Mutating a minibinder against a bacterial 8-oxo-dGTP diphosphatase

The starting design is an 84-residue minibinder that rests two helices against a bacterial 8-oxo-dGTP diphosphatase.

Target: MEFIDAAQQRVTLSFRAHHDVADGDHVLALPIYQNRLLMTDHRQRGIEFPGGKCEAGETTIDALKRELYEETGATIETTYYIAQYTVHTETMPFKKDVYVVIVDNIEGKSDYLETNGPMIVSKIEDIPEDKRSILLSDKAILACVERMVSLGFYQL

Starting design: MTDREELREKFNQFHHALLFFPHMSRLYERNKRERAERRERGDGTEEQFEREEREDREDLMRARAKAIQFLGEFLAQLPKVLGQ

Here is the predicted structure of the unmutated complex.
């Protein structure tokens, strides 16, 4: 599937097998806690799905664990690799690995760095429009949410 | 999408649902145990417990139904590849 992002970049989305090699440069989490969506409140962008760039030597699983905990205080019970999308920039394309995450626990923290911490919702539409990150309108991200639902991980 | 690519996709769908169902089964049993403890200590109403049990059962049955659905779809695709 192909999309255009808000920066006018071509995005290609591939649905992945669980055991496919997850060789992305970034990670996106679709976290489920007690049958609800776990979101994060980014200080500048608003409410969005957790994620970020891999640090040197990290796999996307390593980055997933770190970013999810940093941004929300959540710990992981299990993960399911479902998709990868490539953002085709002018210079260097980068790949984002997408995981459905079953959250074990959410620990309270004094500092969530770039975010104001976790927000739990049943569906994206429950988030006030003026609080939604522009990323919640990203068609590739929404296609990944639809994939999570179609695979039976979550019901909207 | 070729018949072989479609077969891979149908297996991929089935495999995800197959991996997820045991998790839902463990969650169902954990919630049942924790609910029994809450009932024993008077933490909640019988109406709350019955609603929670019904919701947990529906979630588990939905995960089972998805696995069965995708298994059926995979099996229906298989002859299209084998009949080449």
């Amino acid at each position: 599937m192909e999309f255009i992002d808000a920066a006018q970049q071509r995005v290609t989305l591939s649905f992945r097998a669980h055991h496919d090699v997850a060789d992305g440069d970034h990670v996106l989490a679709l976290p489920i806690y007690q049958n609800r969506l776990l979101m994060t409140d980014h200080r500048q962008r608003g409410i969005e799905f957790p994620g970020g760039k891999c640090e040197a030597g990290e796999t996307t699983i390593d980055a997933l664990k770190r970013e999810l905990y940093e941004e929300t205080g959540a710990t992981i019970e299990t993960t399911y690799y479902i998709a990868q999308y490539t953002v085709h920039t002018e210079t260097m394309p980068f790949k984002k690995d997408v995981y459905v995450v079953i959250v074990d626990n959410i620990e309270g923290k004094s500092d969530y760095l770039e975010t104001n911490g976790p927000m739990i919702v049943s569906k994206i539409e429950d988030i006030p429009e003026d609080k939604r990150s522009i990323l919640l309108s990203d068609k590739a991200i929404l296609a990944c949410v639809e994939r999570m639902v179609s695979l039976g991980f979550y019901q909207l | 999408m070729t018949d072989r690519e479609e077969l891979r996709e149908k297996f991929n769908q089935f495999h995800h649902a197959l991996l997820f169902f045991p998790h839902m089964s463990r969650l169902y049993e954990r919630n049942k145990r924790e609910r029994a403890e809450r009932r024993e200590r008077g933490d909640g109403t019988e109406e709350q417990f019955e609603r929670e049990e019904r919701e947990d059962r529906e979630d588990l049955m939905r995960a089972r139904a998805k696995a069965i659905q995708f298994l059926g779809e995979f099996l229906a695709q298989l002859p299209k590849v084998l009949g080449q």

The binder's first helix runs past the target's Arg147 and His18, over Tyr80 and Phe153, and on to Glu77. Its second helix meets the target's Asn35 loop and the stretch from Ser150 to Gln155. Every structure and outcome here comes from computational prediction, and no binding has been measured. Each mutant is compared with the parent, the best design so far.

The binder's Glu9, on the first helix, forms a salt bridge with the target's Arg147. Might methionine in place of Glu9 be expected to weaken binding?

Result: Yes, far poorer binding is expected, and no reliable pose emerges. Uncharged methionine cannot form the salt bridge, which may help hold the helix in position.

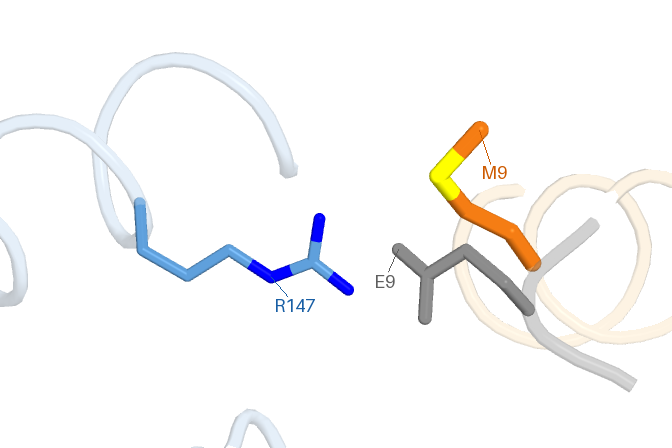
Methionine in place of Glu9 near Arg147, with the old side chain gray, the new one orange and target residues blue. Only one of the repeated predictions is pictured each time, with dashes for its possible hydrogen bonds; the text follows the consensus of the predictions, so the two can differ.

Leu19, on the first helix, lies against the target's His18 and Tyr80, while Phe70, on the second, touches the target's Leu151. How does a mutant with valine in place of Leu19 and methionine in place of Phe70 fare?

Result: It is predicted to fare far worse, with no dependable placement. Either mutation could loosen hydrophobic packing, and their effects cannot be separated.

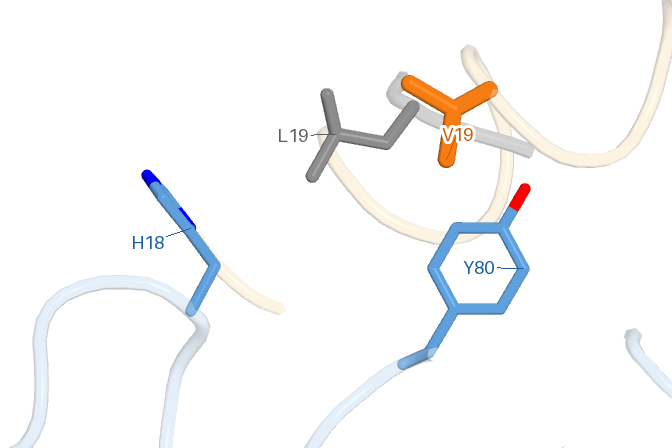
Valine in place of Leu19, with the target's His18 and Tyr80.

Can I order tryptophan in place of Leu19, the same neighbor of the target's His18 and Tyr80, without risking binding?

Result: No, predicted binding drops sharply, and the pose becomes uncertain. The double ring may be too bulky for the space leucine fills.

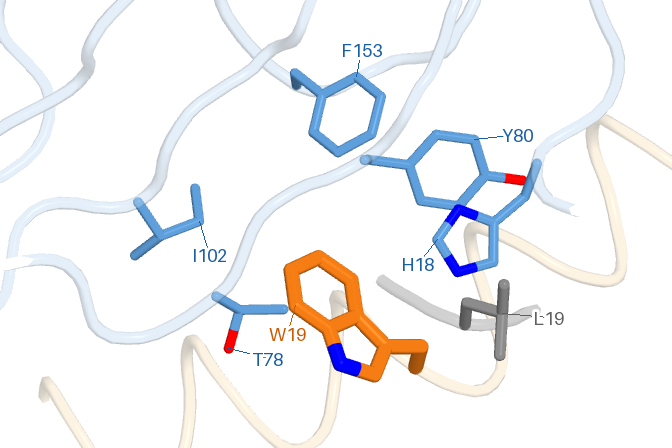
Tryptophan in place of Leu19, with target residues including His18, Tyr80 and Phe153.

His23, on the first helix, hydrogen-bonds to the target's Glu77 and leans on its Ile102. Might phenylalanine in place of His23 bind more poorly?

Result: No, it is predicted to bind better and becomes the parent. Phe23 gives up the hydrogen bond but covers the target's Glu77, Thr78 and Ile102. Nonpolar packing seems worth more on these strands than the lost bond.

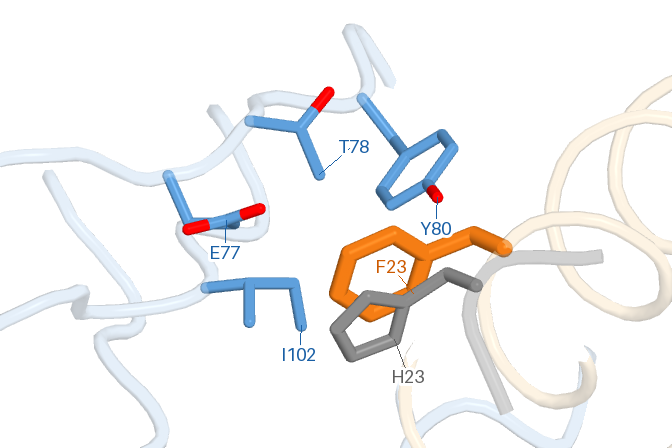
Phenylalanine in place of His23, with the target's Glu77, Thr78, Tyr80 and Ile102.

On the first helix, His15 rests against the target's His19, and Leu27 makes no lasting contact. How do isoleucine in place of His15 and arginine in place of Leu27 fare together?

Result: They fare better in the prediction, and both are carried forward. Ile15 only grazes the target's His19, and Arg27 brushes its Asn35 and Ile102. Such faint contacts do not explain the gain, and neither mutation can be credited alone.

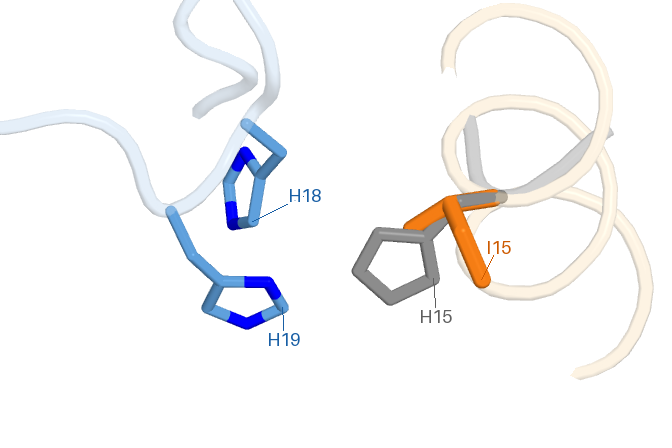
Isoleucine in place of His15, with the target's His18 and His19.

In the parent, the first helix's Asn12 touches the target's Ala17, and the second helix's Arg62 touches its Gln155. Can I order alanine in place of Asn12 with glutamine in place of Arg62 and keep the binding?

Result: No, binding is expected to drop. Both new residues keep the same partners, so the contacts reveal neither the cause nor which mutation is responsible.

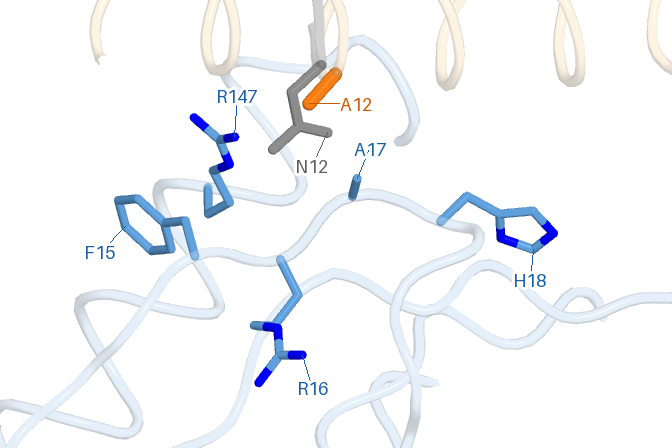
Alanine in place of Asn12, with target residues including Arg16, Ala17 and His18.

Asp59, on the second helix, hydrogen-bonds to the target's Asn35. Might serine in place of Asp59 be expected to weaken binding?

Result: No, predicted binding improves, making this the new parent. Ser59 keeps the bond, the binder's Asp56 now also bonds to Asn35, and its Glu55 forms a salt bridge with the target's Arg36. A small, neutral residue may let the helix settle against this loop, even though the binder's Arg51 approaches the like charge of Arg36.

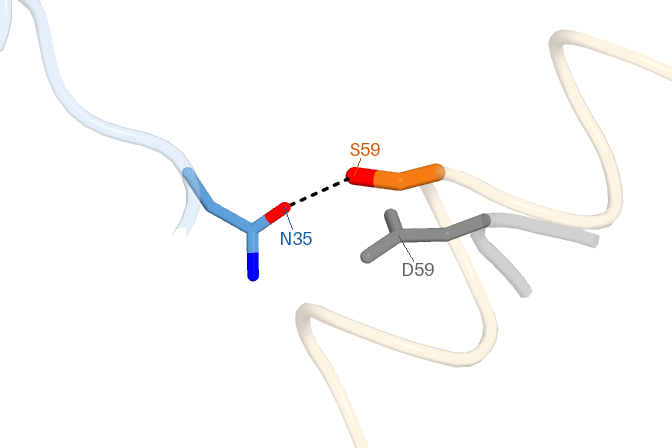
Serine in place of Asp59, with the target's Asn35.

Phe70 sits against Leu151, on a target helix. How does glutamate in place of Phe70 compare with the parent?

Result: It is predicted to fare far worse. Glu70 holds no stable contact, and the binder's Arg62 loses its hold on the target's Gly152. A carboxylate is probably a poor partner for this hydrophobic spot.

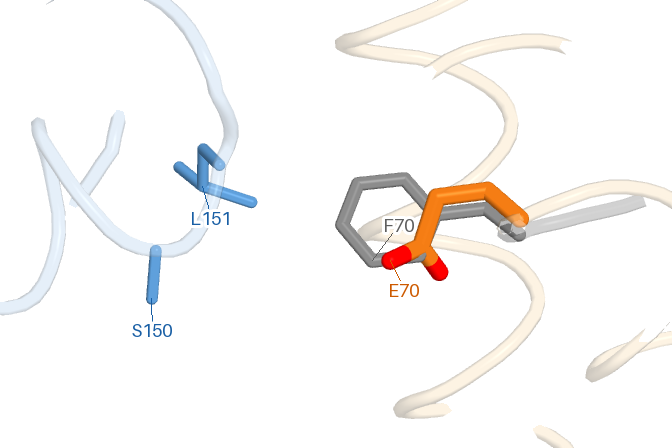
Glutamate in place of Phe70, with the target's Ser150 and Leu151.

Glu9 still pairs with the target's Arg147. Can I safely order leucine in place of Glu9?

Result: No, a large loss is predicted. Leu9 finds no steady partner, and farther away the binder's Leu19 leaves the target's Tyr80 while Arg62 leaves the target's Gly152. As with methionine, losing the charge pair seems to unsettle the wider interface.

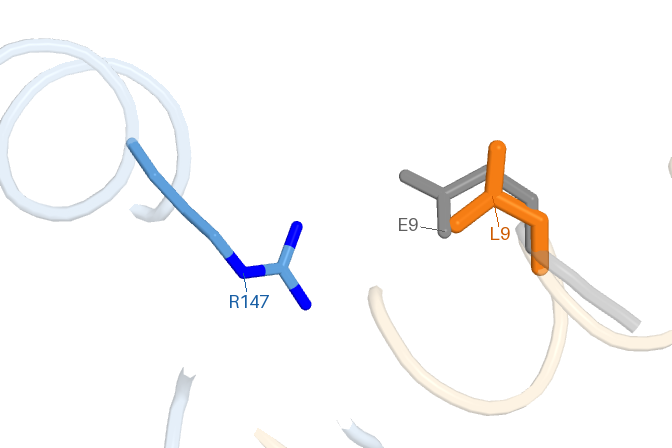
Leucine in place of Glu9, with the target's Arg147.

His16, on the first helix, nestles among the target's Ala17, His18, Ile82, Leu151 and Phe153 and hydrogen-bonds to the backbone of its Tyr81. Might tyrosine in place of His16 bind more poorly?

Result: Yes, poorer binding is expected. Tyr16 keeps most of these contacts, reaches the target's Tyr80 and adds bonds to the backbone of its Arg16 and His18. However, the binder's Leu19 parts from Tyr80, and its Arg62 loses a bond to the target's Gly152. The larger ring may gain its contacts by displacing other parts of the binder.

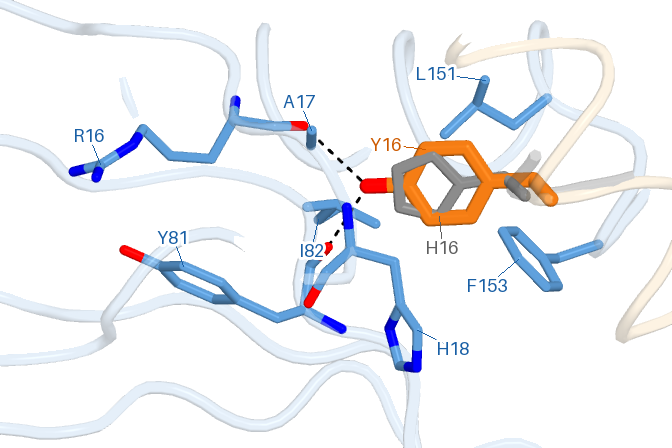
Tyrosine in place of His16, with target residues including Arg16, His18, Tyr81 and Phe153.

Phe23 covers the target's Glu77, Thr78 and Ile102. How does tyrosine in place of Phe23 fare?

Result: It fares worse in the prediction. Tyr23 keeps Glu77 and Ile102 but loses Thr78, and the binder's Glu55 and Asp56 release the target's Arg36 and Asn35. The added hydroxyl may shift the ring at a site that appears to prefer a wholly nonpolar one.

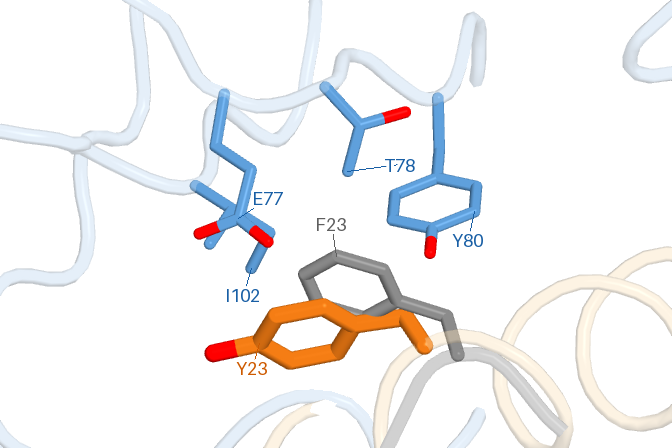
Tyrosine in place of Phe23, with the target's Glu77, Thr78, Tyr80 and Ile102.

Phe20, on the first helix, meets the rings of the target's Tyr80 and Phe153. Can I order valine in place of Phe20 without losing binding?

Result: No, predicted binding falls steeply, leaving no trustworthy pose. Valine is probably too small to fill this aromatic cluster.

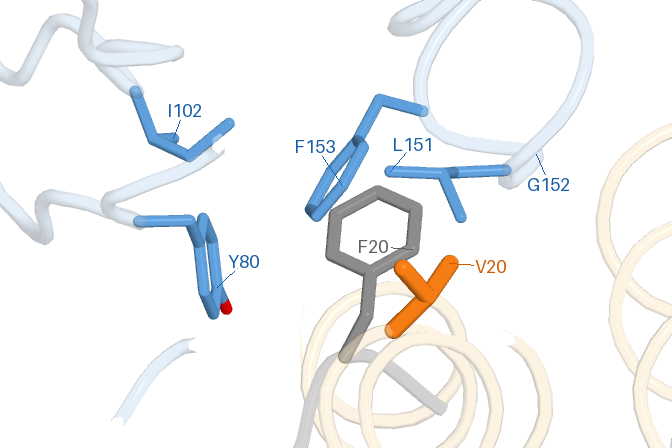
Valine in place of Phe20, with target residues including Tyr80 and Phe153.

Gln13 and Phe70 touch the target's Leu151 from different helices. Might valine in place of Gln13 with leucine in place of Phe70 weaken binding?

Result: Yes, weaker binding is expected. Val13 still touches Leu151, but Leu70 no longer does so steadily, and the binder's Arg62 loses the target's Gly152 and Tyr154. Leucine may lack the ring's reach, though valine could share the blame.

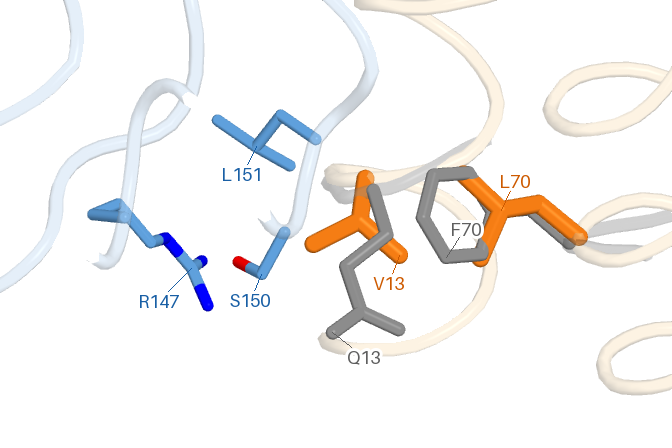
Valine in place of Gln13 and leucine in place of Phe70, with the target's Arg147, Ser150 and Leu151.

How does leucine in place of Phe20, the ring against the target's Tyr80 and Phe153, compare with the parent?

Result: It is predicted to fare far worse. Leu20 touches both partners, though the salt bridge from the binder's Glu55 to the target's Arg36 disappears. Taken with valine, this suggests that the site needs an aromatic ring's size and flat shape as well as hydrophobicity.

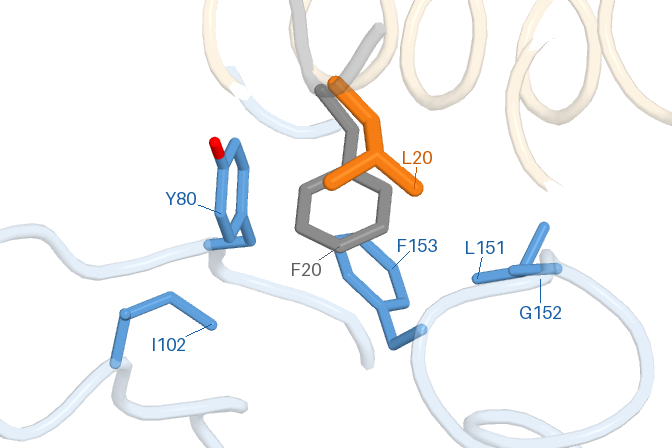
Leucine in place of Phe20, with target residues including Tyr80 and Phe153.

Arg62 now hydrogen-bonds to the backbone of the target's Gly152 and lies along that residue, Tyr154 and Gln155. Can I safely order aspartate in place of Arg62?

Result: No, binding is expected to drop greatly. Asp62 retains only Gln155, and the binder's Glu55 and Asp56 lose the target's Arg36 and Asn35. Short, negative aspartate probably cannot span this loop and cannot donate arginine's hydrogen bond.

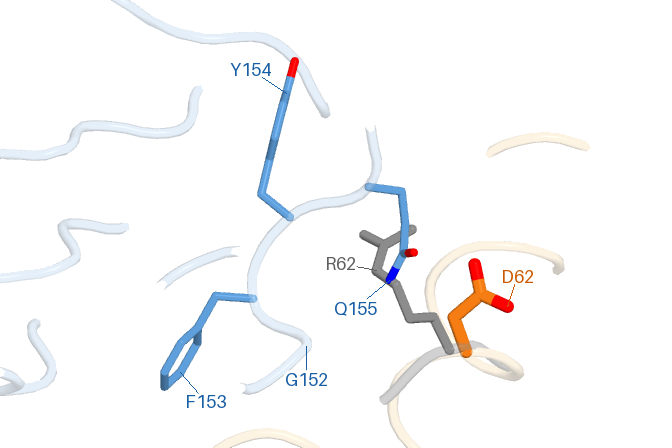
Aspartate in place of Arg62, with the target's Gly152, Phe153, Tyr154 and Gln155.

Might tryptophan in place of Glu9, the salt-bridge partner of the target's Arg147, be expected to bind more poorly?

Result: Yes, far poorer binding is predicted. The binder adopts a different pose, with Trp9 against the target's His18, Tyr80 and Phe153. The ring may be drawn to that aromatic patch once the salt bridge is gone.

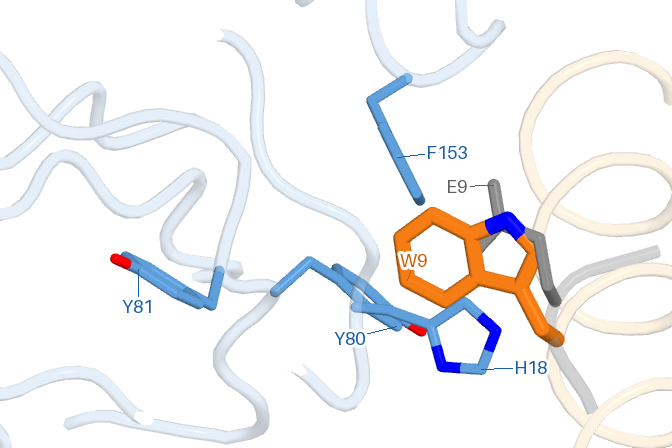
Tryptophan in place of Glu9, with the old binder overlaid on the new pose and the target's His18, Tyr80, Tyr81 and Phe153.

The best design carries isoleucine in place of His15, phenylalanine in place of His23, arginine in place of Leu27 and serine in place of Asp59. It is predicted to bind far better than the starting design, with a confidently modelled interface.

Final design: MTDREELREKFNQFIHALLFFPFMSRRYERNKRERAERRERGDGTEEQFEREEREDRESLMRARAKAIQFLGEFLAQLPKVLGQ

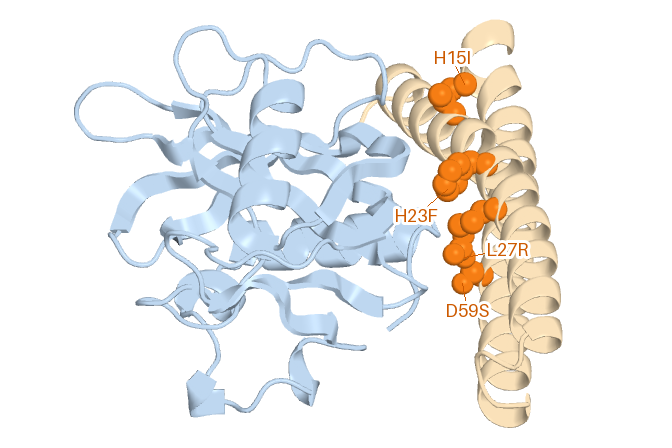
The final complex, with the target pale blue, the binder pale orange and the side chains that differ from the start as orange spheres.

On the binder's first helix, the predictions favor acidic Glu9 opposite the target's Arg147, compact His16 by the target's Tyr81 backbone, and medium-sized Leu19 against its His18 and Tyr80. They also favor plain aromatic rings, with Phe20 on the target's Tyr80 and Phe153, and Phe23 on its Thr78 and Ile102. On the second helix, they favor small, polar Ser59 at the target's Asn35, long, positive Arg62 along its Gly152 loop, and Phe70 on its Leu151. Ile15 and Arg27 are supported only as a pair.

The predictions argue against hydrophobic residues at binder position 9, tyrosine at 16 or 23, tryptophan at 19, smaller aliphatic side chains at 20, and negative charge at 62 or 70.